The target is a Mur ligase family protein.

Target sequence: ADEVGAPSPHASVCLNLADDHLQWHGSARAYRDAKAVVYRNTRVACVYNKADIATRQMVEEADVVEGCRAIGFDLGVPGPSDLGIVDGILVDRAFVEDRHRSALELTTLDELASVGLAAPHMVANILAASALARSLDVSPGA

Starting nanobody, numbered sequentially along the chain: QVQLVESGGGLVQAGGSLRLSCAASGSLESFIILGWYRQAPGKQRELVAAILGAVLTFYADSVKGRFTLSRDNAKNTVYLQMNSLKPEDTAVYYCNVHVNRFYWGQGTQVTVSS

Predicted complex (target, then binder):
Amino acid sequence: ADEVGAPSPHASVCLNLADDHLQWHGSARAYRDAKAVVYRNTRVACVYNKADIATRQMVEEADVVEGCRAIGFDLGVPGPSDLGIVDGILVDRAFVEDRHRSALELTTLDELASVGLAAPHMVANILAASALARSLDVSPGA
Amino acid sequence: QVQLVESGGGLVQAGGSLRLSCAASGSLESFIILGWYRQAPGKQRELVAAILGAVLTFYADSVKGRFTLSRDNAKNTVYLQMNSLKPEDTAVYYCNVHVNRFYWGQGTQVTVSS
Repeated sequence: ADEVGAPSPHASVCLNLADDHLQWHGSARAYRDAKAVVYRNTRVACVYNKADIATRQMVEEADVVEGCRAIGFDLGVPGPSDLGIVDGILVDRAFVEDRHRSALELTTLDELASVGLAAPHMVANILAASALARSLDVSPGA
Repeated sequence: QVQLVESGGGLVQAGGSLRLSCAASGSLESFIILGWYRQAPGKQRELVAAILGAVLTFYADSVKGRFTLSRDNAKNTVYLQMNSLKPEDTAVYYCNVHVNRFYWGQGTQVTVSS
């Protein structure tokens, strides 16, 4: 409904729901609704943190372009449409052709540790950023 | 494999600016992680700034507000704009990228004199 003149991102993510000052919005609900605007009009992938139920709810309620997928991430073993970690390996199970049987290896916790990026919050951010990067391959035929 | 070439280092007075460049032999859109690190004499190498995917940028607290990452995907080059430089910013600066593993450049020296 707002497509003319409004942003319509390829993919979107809300990474840190609790990092803003709640008093600017008057309530936790109003704050959450303001942050949920990041998902509006997304075309391909809405990326959410599975450990943060509020971001899942934002994605479920978002007014997006038809066909946009919900893509989850956390530090656990990924299901279909998720990114996650298996035996210390960060994997993409969301953007592979046979996501019920396969996953793409992104990097490892050991590799991240070698460059100082292995703290849990940084690993979560890397999974989210990987989801955004991998979503760019979702329309090669266009 | 991936080759990285840093440039733009040099000697600058405190308060000055430098722009570091890191030219990559592959498409920047293929890299999940791009980063700048620095190592001062006698110190451990530390993360300065990183681009995670297309949109997430991290800066160490010591450089926030003074350093800015940017990239030019057409030139496969990432930049670190360094403003308001201080003597403690003196170090060898390295870029790295992750494709299937981390690849490092050879480093470029930045020296900030008082």

All structures and binding effects here are computed by a model, with none measured experimentally.

## Trial 1: Positions 32 and 52

Is there any binding benefit from p.Ile32Val with p.Leu52Met? No predicted benefit, and no harm. In the binder's CDR1, Ile32 rests against target Leu106, whereas the shorter valine only grazes target Ser130. In CDR2, methionine keeps Leu52's contact with target Ile126 and trades Asn125 for Met122. Both substitutions preserve hydrophobic character, which may explain the tolerance. The starting sequence remains the working design.

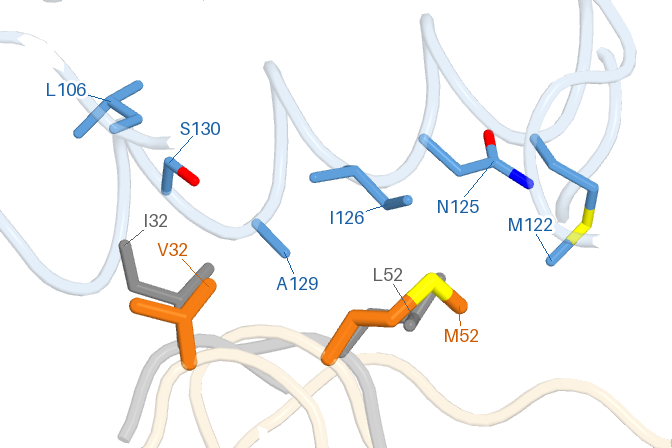
The substitutions p.Ile32Val and p.Leu52Met, with old side chains in gray, new ones in orange, and target residues including Leu106, Met122 and Ile126 in blue. Each close-up shows one of several predicted models, with close polar atoms joined by dashes; only those that persist from model to model count as bonds in the text.

## Trial 2: Position 58

Would you say p.Phe58Tyr weakens or strengthens the binder's grip? Neither: the predicted grip is essentially unchanged. Either ring at this CDR2 position lies against target Met122, so the added hydroxyl seems to be accommodated without contributing. The working design keeps Phe58.

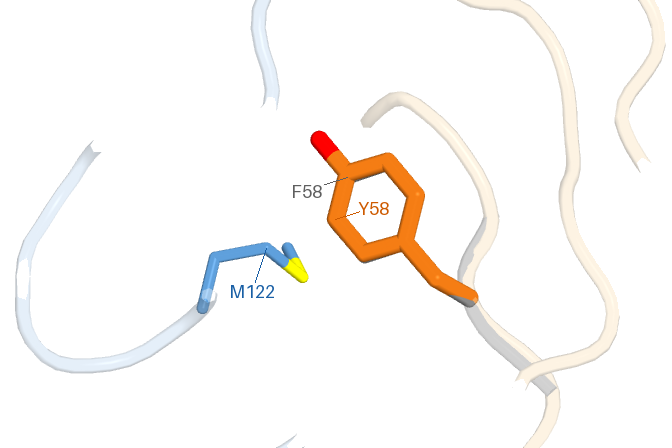
The substitution p.Phe58Tyr beside target Met122.

## Trial 3: Positions 52 and 101

Do p.Leu52Gln and p.Arg101Asn together damage binding? They do; predicted binding suffers. Binder Leu52 sits against target Asn125 and Ile126, while Arg101 in CDR3 only brushes target Glu111. The variant cannot be placed reliably, so its contacts are unknown. A polar amide beside the target's isoleucine is a plausible cost, though either substitution could be responsible. Neither is kept.

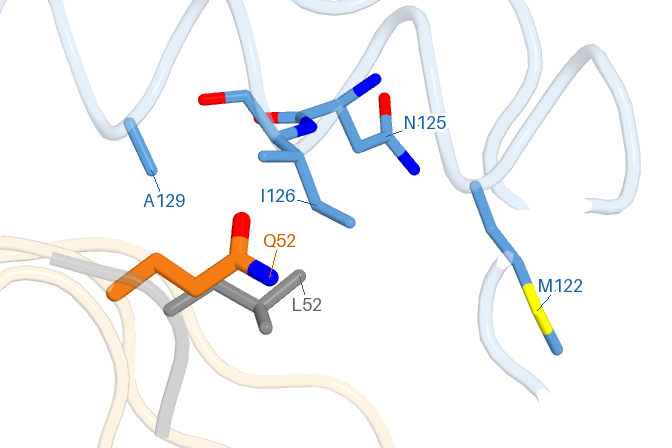
The substitution p.Leu52Gln with target Met122, Asn125, Ile126 and Ala129.

## Trial 4: Positions 52 and 54

Any binding penalty from p.Leu52Phe with p.Ala54Gly? None; the prediction is a bonus. Where leucine meets target Asn125 and Ile126, phenylalanine reaches Leu117, Met122 and Ile126. Binder position 54, also in CDR2, has no stable target contact before or after. The broader ring probably covers this hydrophobic patch better, although glycine could also help by freeing the loop's backbone. Both enter the working design.

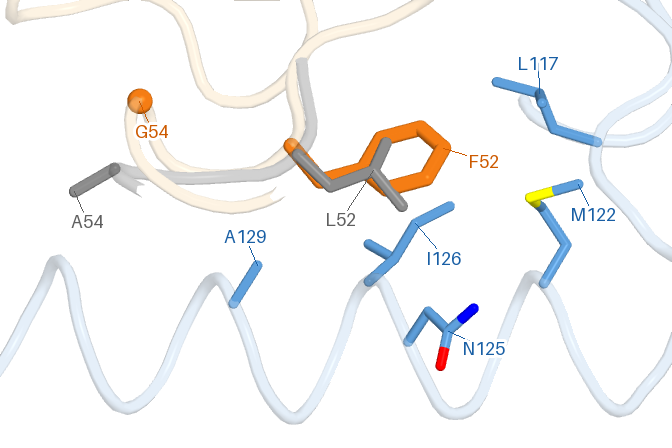
The substitutions p.Leu52Phe and p.Ala54Gly with target Leu117, Met122, Asn125 and Ile126.

## Trial 5: Position 102

Does p.Phe102Tyr weaken the interaction? Yes, it greatly weakens the predicted interaction. In CDR3, Phe102 nestles against Glu111, Leu112 and Val115 of a target helix, and its backbone hydrogen-bonds to Glu111. With tyrosine, no dependable bound arrangement emerges. The only addition is a hydroxyl, suggesting that this site has little room or no good partner for it. Phe102 stays.

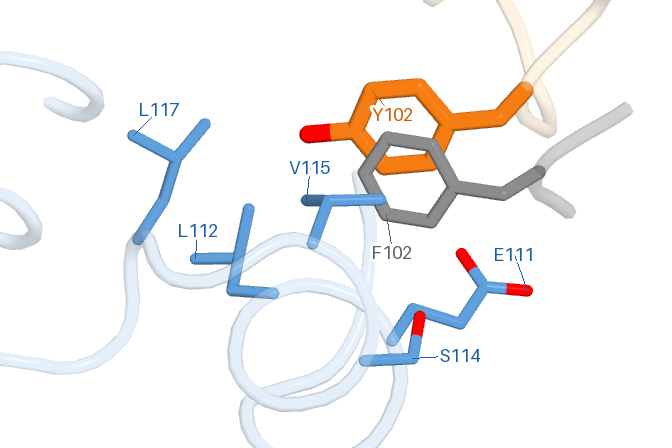
The substitution p.Phe102Tyr with target Glu111, Leu112 and Val115.

## Trial 6: Positions 29 and 53

Is anything gained from p.Glu29Ser with p.Gly53Ala? Yes, a predicted binding benefit. Gly53 in CDR2 merely skims target Ala129 and Ala133, while alanine settles against Ala129. Position 29 in CDR1 makes no lasting target contact in either form, and binder Ile33 loses its contact with target Ile126. The new methyl group may fill a small gap, but its effect cannot be separated from removing the glutamate. Both substitutions carry forward.

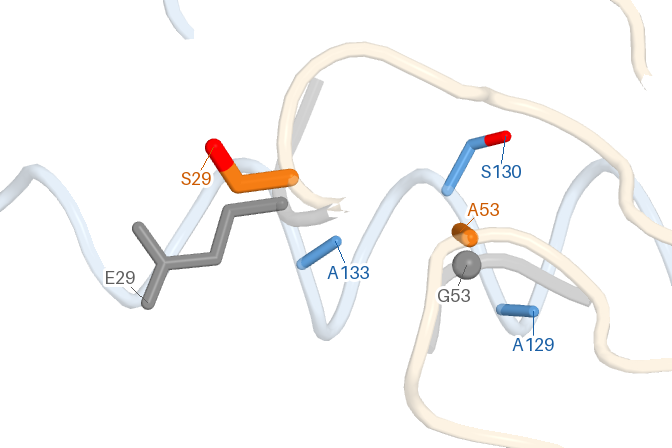
The substitutions p.Gly53Ala and p.Glu29Ser with target Ala129, Ser130 and Ala133.

## Trial 7: Positions 98 and 102

Can you tell whether p.His98Tyr with p.Phe102Arg loosens or tightens the grip? It loosens the predicted grip severely. His98 in CDR3 both touches and hydrogen-bonds to target Thr107, and binder Phe102 covers target Glu111, Leu112 and Val115. The variant has no trustworthy placement. Tyrosine may not reproduce histidine's bonding geometry, and arginine brings charge to a largely hydrophobic patch. The working design is unchanged.

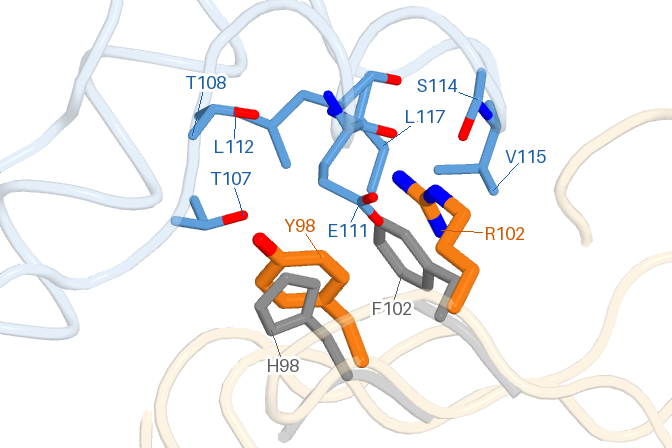
The substitutions p.His98Tyr and p.Phe102Arg, laid onto the earlier design's pose, with target Thr107, Glu111, Leu112 and Val115.

## Trial 8: Positions 32 and 55

Is binding harmed by p.Ile32Lys with p.Val55Arg? It is; predicted binding suffers badly. Binder Ile32 leans on target Leu106, and Val55 in CDR2 on target Ala129 and Leu132. How the variant would sit is uncertain, but long, charged side chains are probably poor partners for these nonpolar surfaces. Both are set aside.

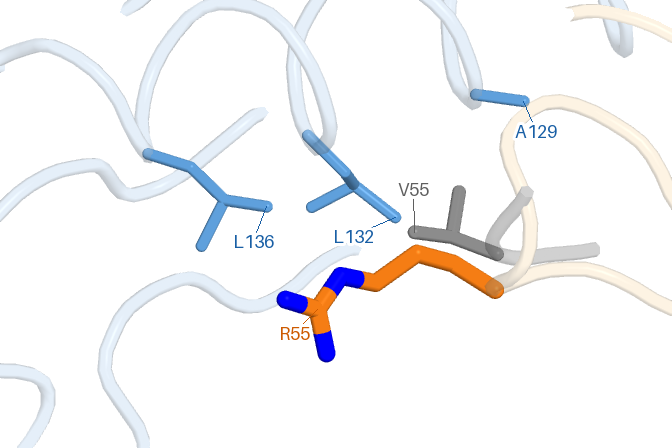
The substitution p.Val55Arg with target Ala129, Leu132 and Leu136.

## Trial 9: Position 98

Does p.His98Gln carry a binding penalty? Yes, a predicted penalty. Glutamine preserves the hydrogen bond to target Thr107 but loses histidine's packing against it. The backbone hydrogen bond from binder Phe102 to target Glu111 also disappears. Bonding to Thr107 thus seems to be only part of the job: the compact ring may also support the neighboring stretch of CDR3. His98 is retained.

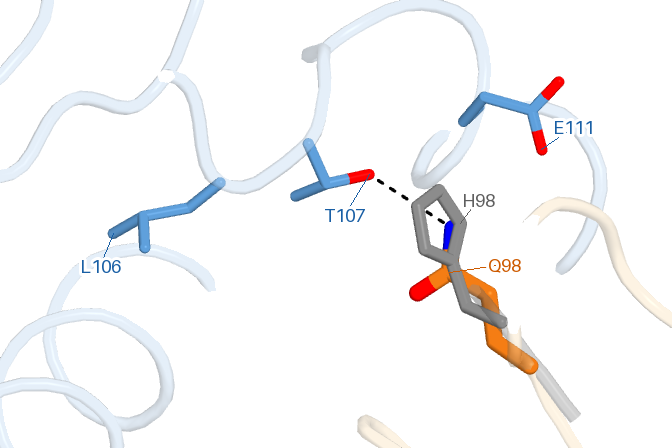
The substitution p.His98Gln with target Leu106, Thr107 and Glu111.

## Trial 10: Positions 96 and 102

Do p.Asn96Asp and p.Phe102Trp weaken the interaction? Yes, the modelled interaction weakens sharply. Asn96 in CDR3 makes only glancing contact with target Val115, against which binder Phe102 also lies. The variant yields no convincing complex. Tryptophan may be too bulky for the site, and aspartate may put a charge where water cannot easily reach it. Neither is adopted.

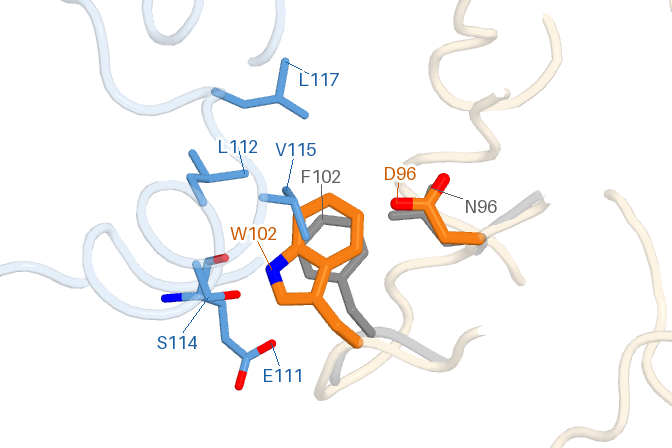
The substitutions p.Asn96Asp and p.Phe102Trp, superimposed on the earlier design's pose, with target Glu111, Leu112 and Val115.

## Trial 11: Positions 52 and 53

Any binding benefit from p.Phe52Trp with p.Ala53Pro? None. The pair is a large predicted liability. Binder Phe52 by now contacts target Leu117, Met122, Asn125 and Ile126; tryptophan gives up Leu117 and picks up Ala129. Proline only grazes target Ala129 and Leu132, where alanine sits against Ala129.

Other contacts shift too. Binder Val55 trades target Leu132 for Leu15 and Ala128, and binder Phe102 gains target Leu117, while binder Ile32 and Leu56 lose target Leu106 and Ala129, respectively. A larger ring beside a constrained backbone may reseat the binder less favorably. Phe52 and Ala53 stay.

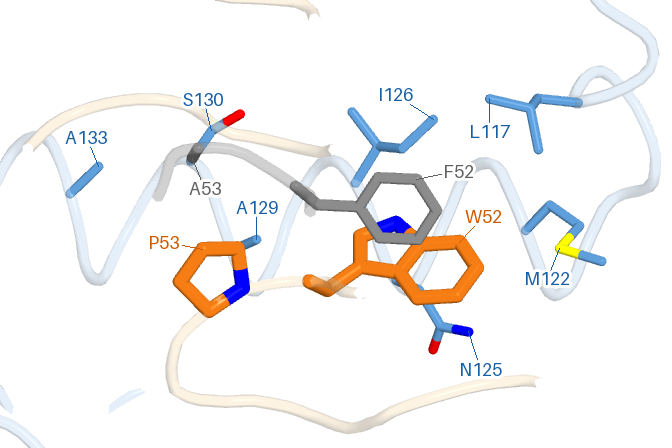
The substitutions p.Phe52Trp and p.Ala53Pro with target Leu117, Met122, Ile126 and Ala129.

## Trial 12: Positions 52 and 102

Would you expect p.Phe52Leu with p.Phe102Tyr to weaken or strengthen the grip? They weaken the predicted grip greatly, leaving no reliable bound structure. The first removes the ring spanning target Leu117, Met122, Asn125 and Ile126. The second adds a hydroxyl near target Leu112 and Val115, which is costly alone in trial 5, so this result says little about leucine itself. Both phenylalanines remain.

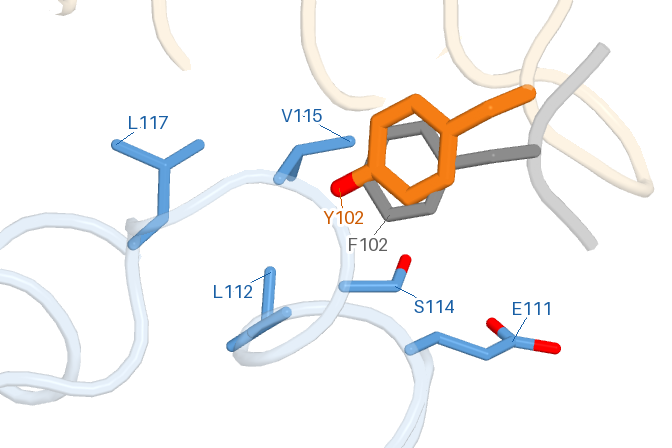
The substitution p.Phe102Tyr beside target Glu111, Leu112 and Val115.

## Trial 13: Position 32

Does p.Ile32Leu damage binding? It doesn't; predicted binding improves. Leucine keeps isoleucine's contact with Leu106 on a target strand and extends to Thr107, while binder Val55 gains target Ala133. The two side chains are isomers, so shape is the likely explanation: branching farther from the backbone appears to suit this strand. Leu32 joins the working design.

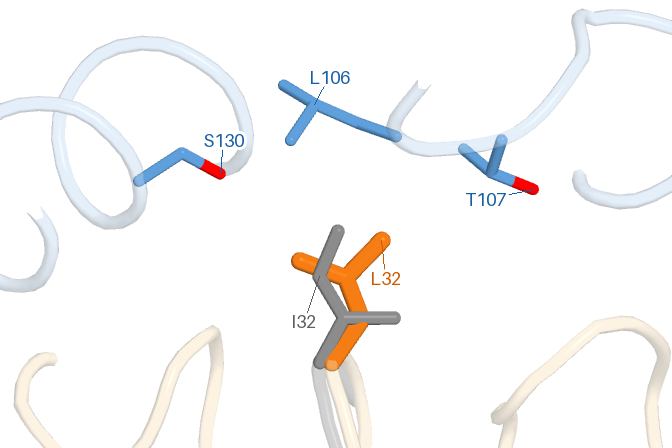
The substitution p.Ile32Leu with target Leu106, Thr107 and Ser130.

## Trial 14: Positions 58 and 98

Any binding penalty from p.Phe58Val with p.His98Val? Yes, a heavy predicted penalty. Binder Phe58 lies against target Met122, and binder His98 against target Thr107. The variant's position on the target is unresolved. Valine has less reach than either ring and its side chain cannot hydrogen-bond, so both sites may suffer. Neither substitution is kept.

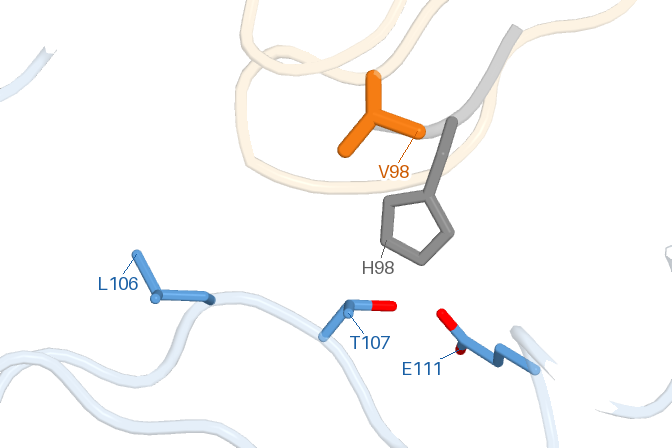
The substitution p.His98Val with target Leu106, Thr107 and Glu111.

## Trial 15: Position 31

Does p.Phe31Tyr weaken the interaction? No, the computed interaction is essentially unaffected. Neither ring at this CDR1 position engages the target consistently, which probably explains why the hydroxyl matters little. Binder Val55 loses its contact with target Ala133 at no evident cost. The working design keeps Phe31.

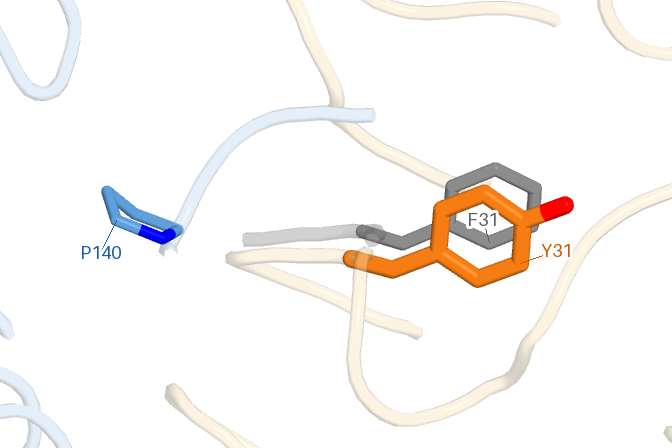
The substitution p.Phe31Tyr with target Pro140.

## Trial 16: Positions 55 and 102

Does binding benefit from p.Val55Thr with p.Phe102Tyr? No, the pair is a predicted liability. Threonine keeps valine's contacts with target Leu132 and Ala133, and replaces packing against Ala129 with a hydrogen bond to its backbone. Binder Leu56 trades target Asn125 for Leu132. Tyrosine still meets target Glu111 and Val115, but loses Leu112 and the backbone hydrogen bond to Glu111. Given trial 5, tyrosine is the likelier cause, and threonine's own effect is unknown. Both are dropped.

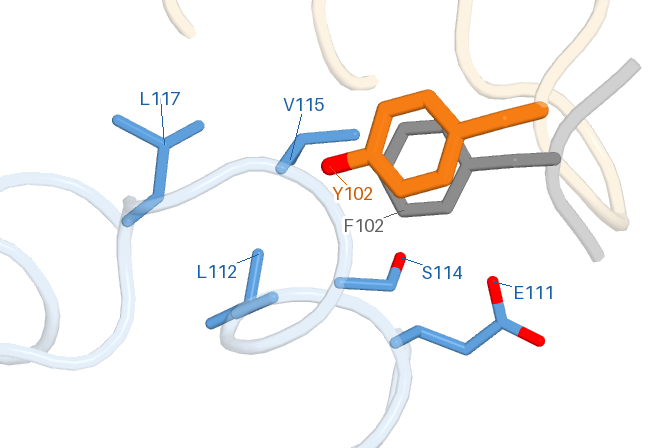
The substitution p.Phe102Tyr among target Glu111, Leu112, Val115 and Leu117.

## Trial 17: Positions 32 and 33

Which way do p.Leu32Gln and p.Ile33Met move the grip? They make the predicted grip far weaker. Glutamine exchanges leucine's packing against target Leu106 and Thr107 for a hydrogen bond to the Leu106 backbone. Next door in CDR1, methionine touches target Leu117, as isoleucine does. Binder Phe52 and His98 also lose their packing against target Asn125 and Thr107, respectively. The new bond apparently cannot repay the lost packing, though either substitution may contribute. Neither is carried forward.

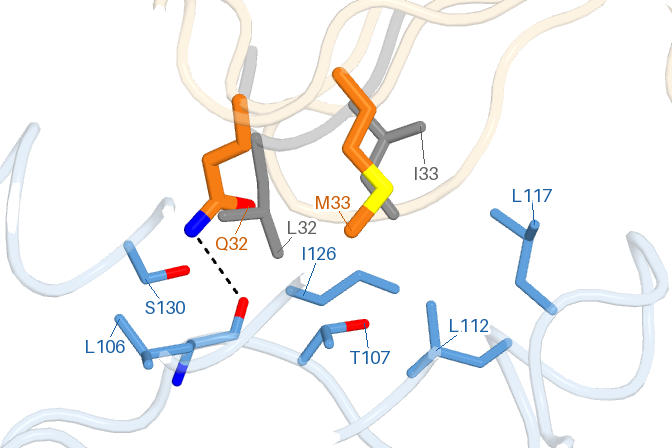
The substitutions p.Leu32Gln and p.Ile33Met with target Leu106, Thr107 and Leu117.

## What this target wants

The best design overall is the working design from trial 13: QVQLVESGGGLVQAGGSLRLSCAASGSLSSFLILGWYRQAPGKQRELVAAIFAGVLTFYADSVKGRFTLSRDNAKNTVYLQMNSLKPEDTAVYYCNVHVNRFYWGQGTQVTVSS

It carries p.Glu29Ser, p.Ile32Leu, p.Leu52Phe, p.Gly53Ala and p.Ala54Gly. It is predicted to bind far better than the start, with moderate confidence in the modelled interface.

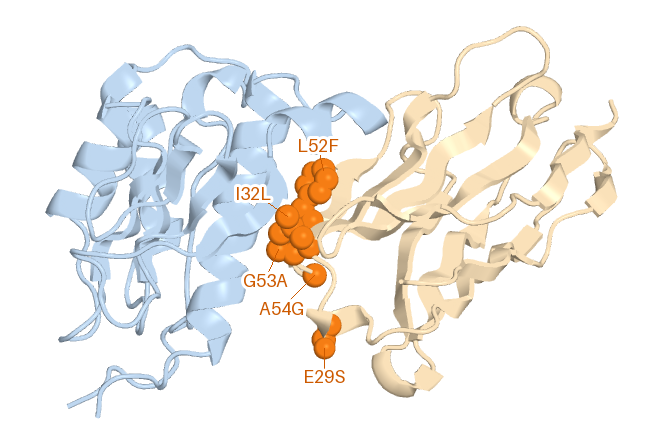
The whole final complex, with the target in pale blue, the binder in pale orange, and side chains that differ from the start as orange spheres.

The predictions favor a mostly hydrophobic binding face with closely fitted shapes. In CDR2, that means Phe52 across target Leu117, Met122, Asn125 and Ile126, a small Ala53 against target Ala129, and phenylalanine or tyrosine at 58 against target Met122. The binder's aliphatic Val55 and Leu56 together cover target Leu15, Asn125, Ala129, Leu132 and Ala133. In CDR1, Leu32 against target Leu106 and Thr107 is the only gain traced to a single substitution, and Ile33 meets target Leu117.

In CDR3, the predictions favor His98, which both packs against and hydrogen-bonds to target Thr107, and Phe102 against target Glu111, Leu112 and Val115. The framework's Tyr37 and Trp104 also contact target Val115, with Tyr37 bonding to its backbone, though neither is tested by substitution.

The clearest things to avoid are tyrosine at binder position 102 and glutamine at 98. Paired substitutions also argue, less directly, against charged or amide side chains on the hydrophobic patches, tryptophan at 52 or 102, proline at 53, and valine in place of the rings at 58 and 98.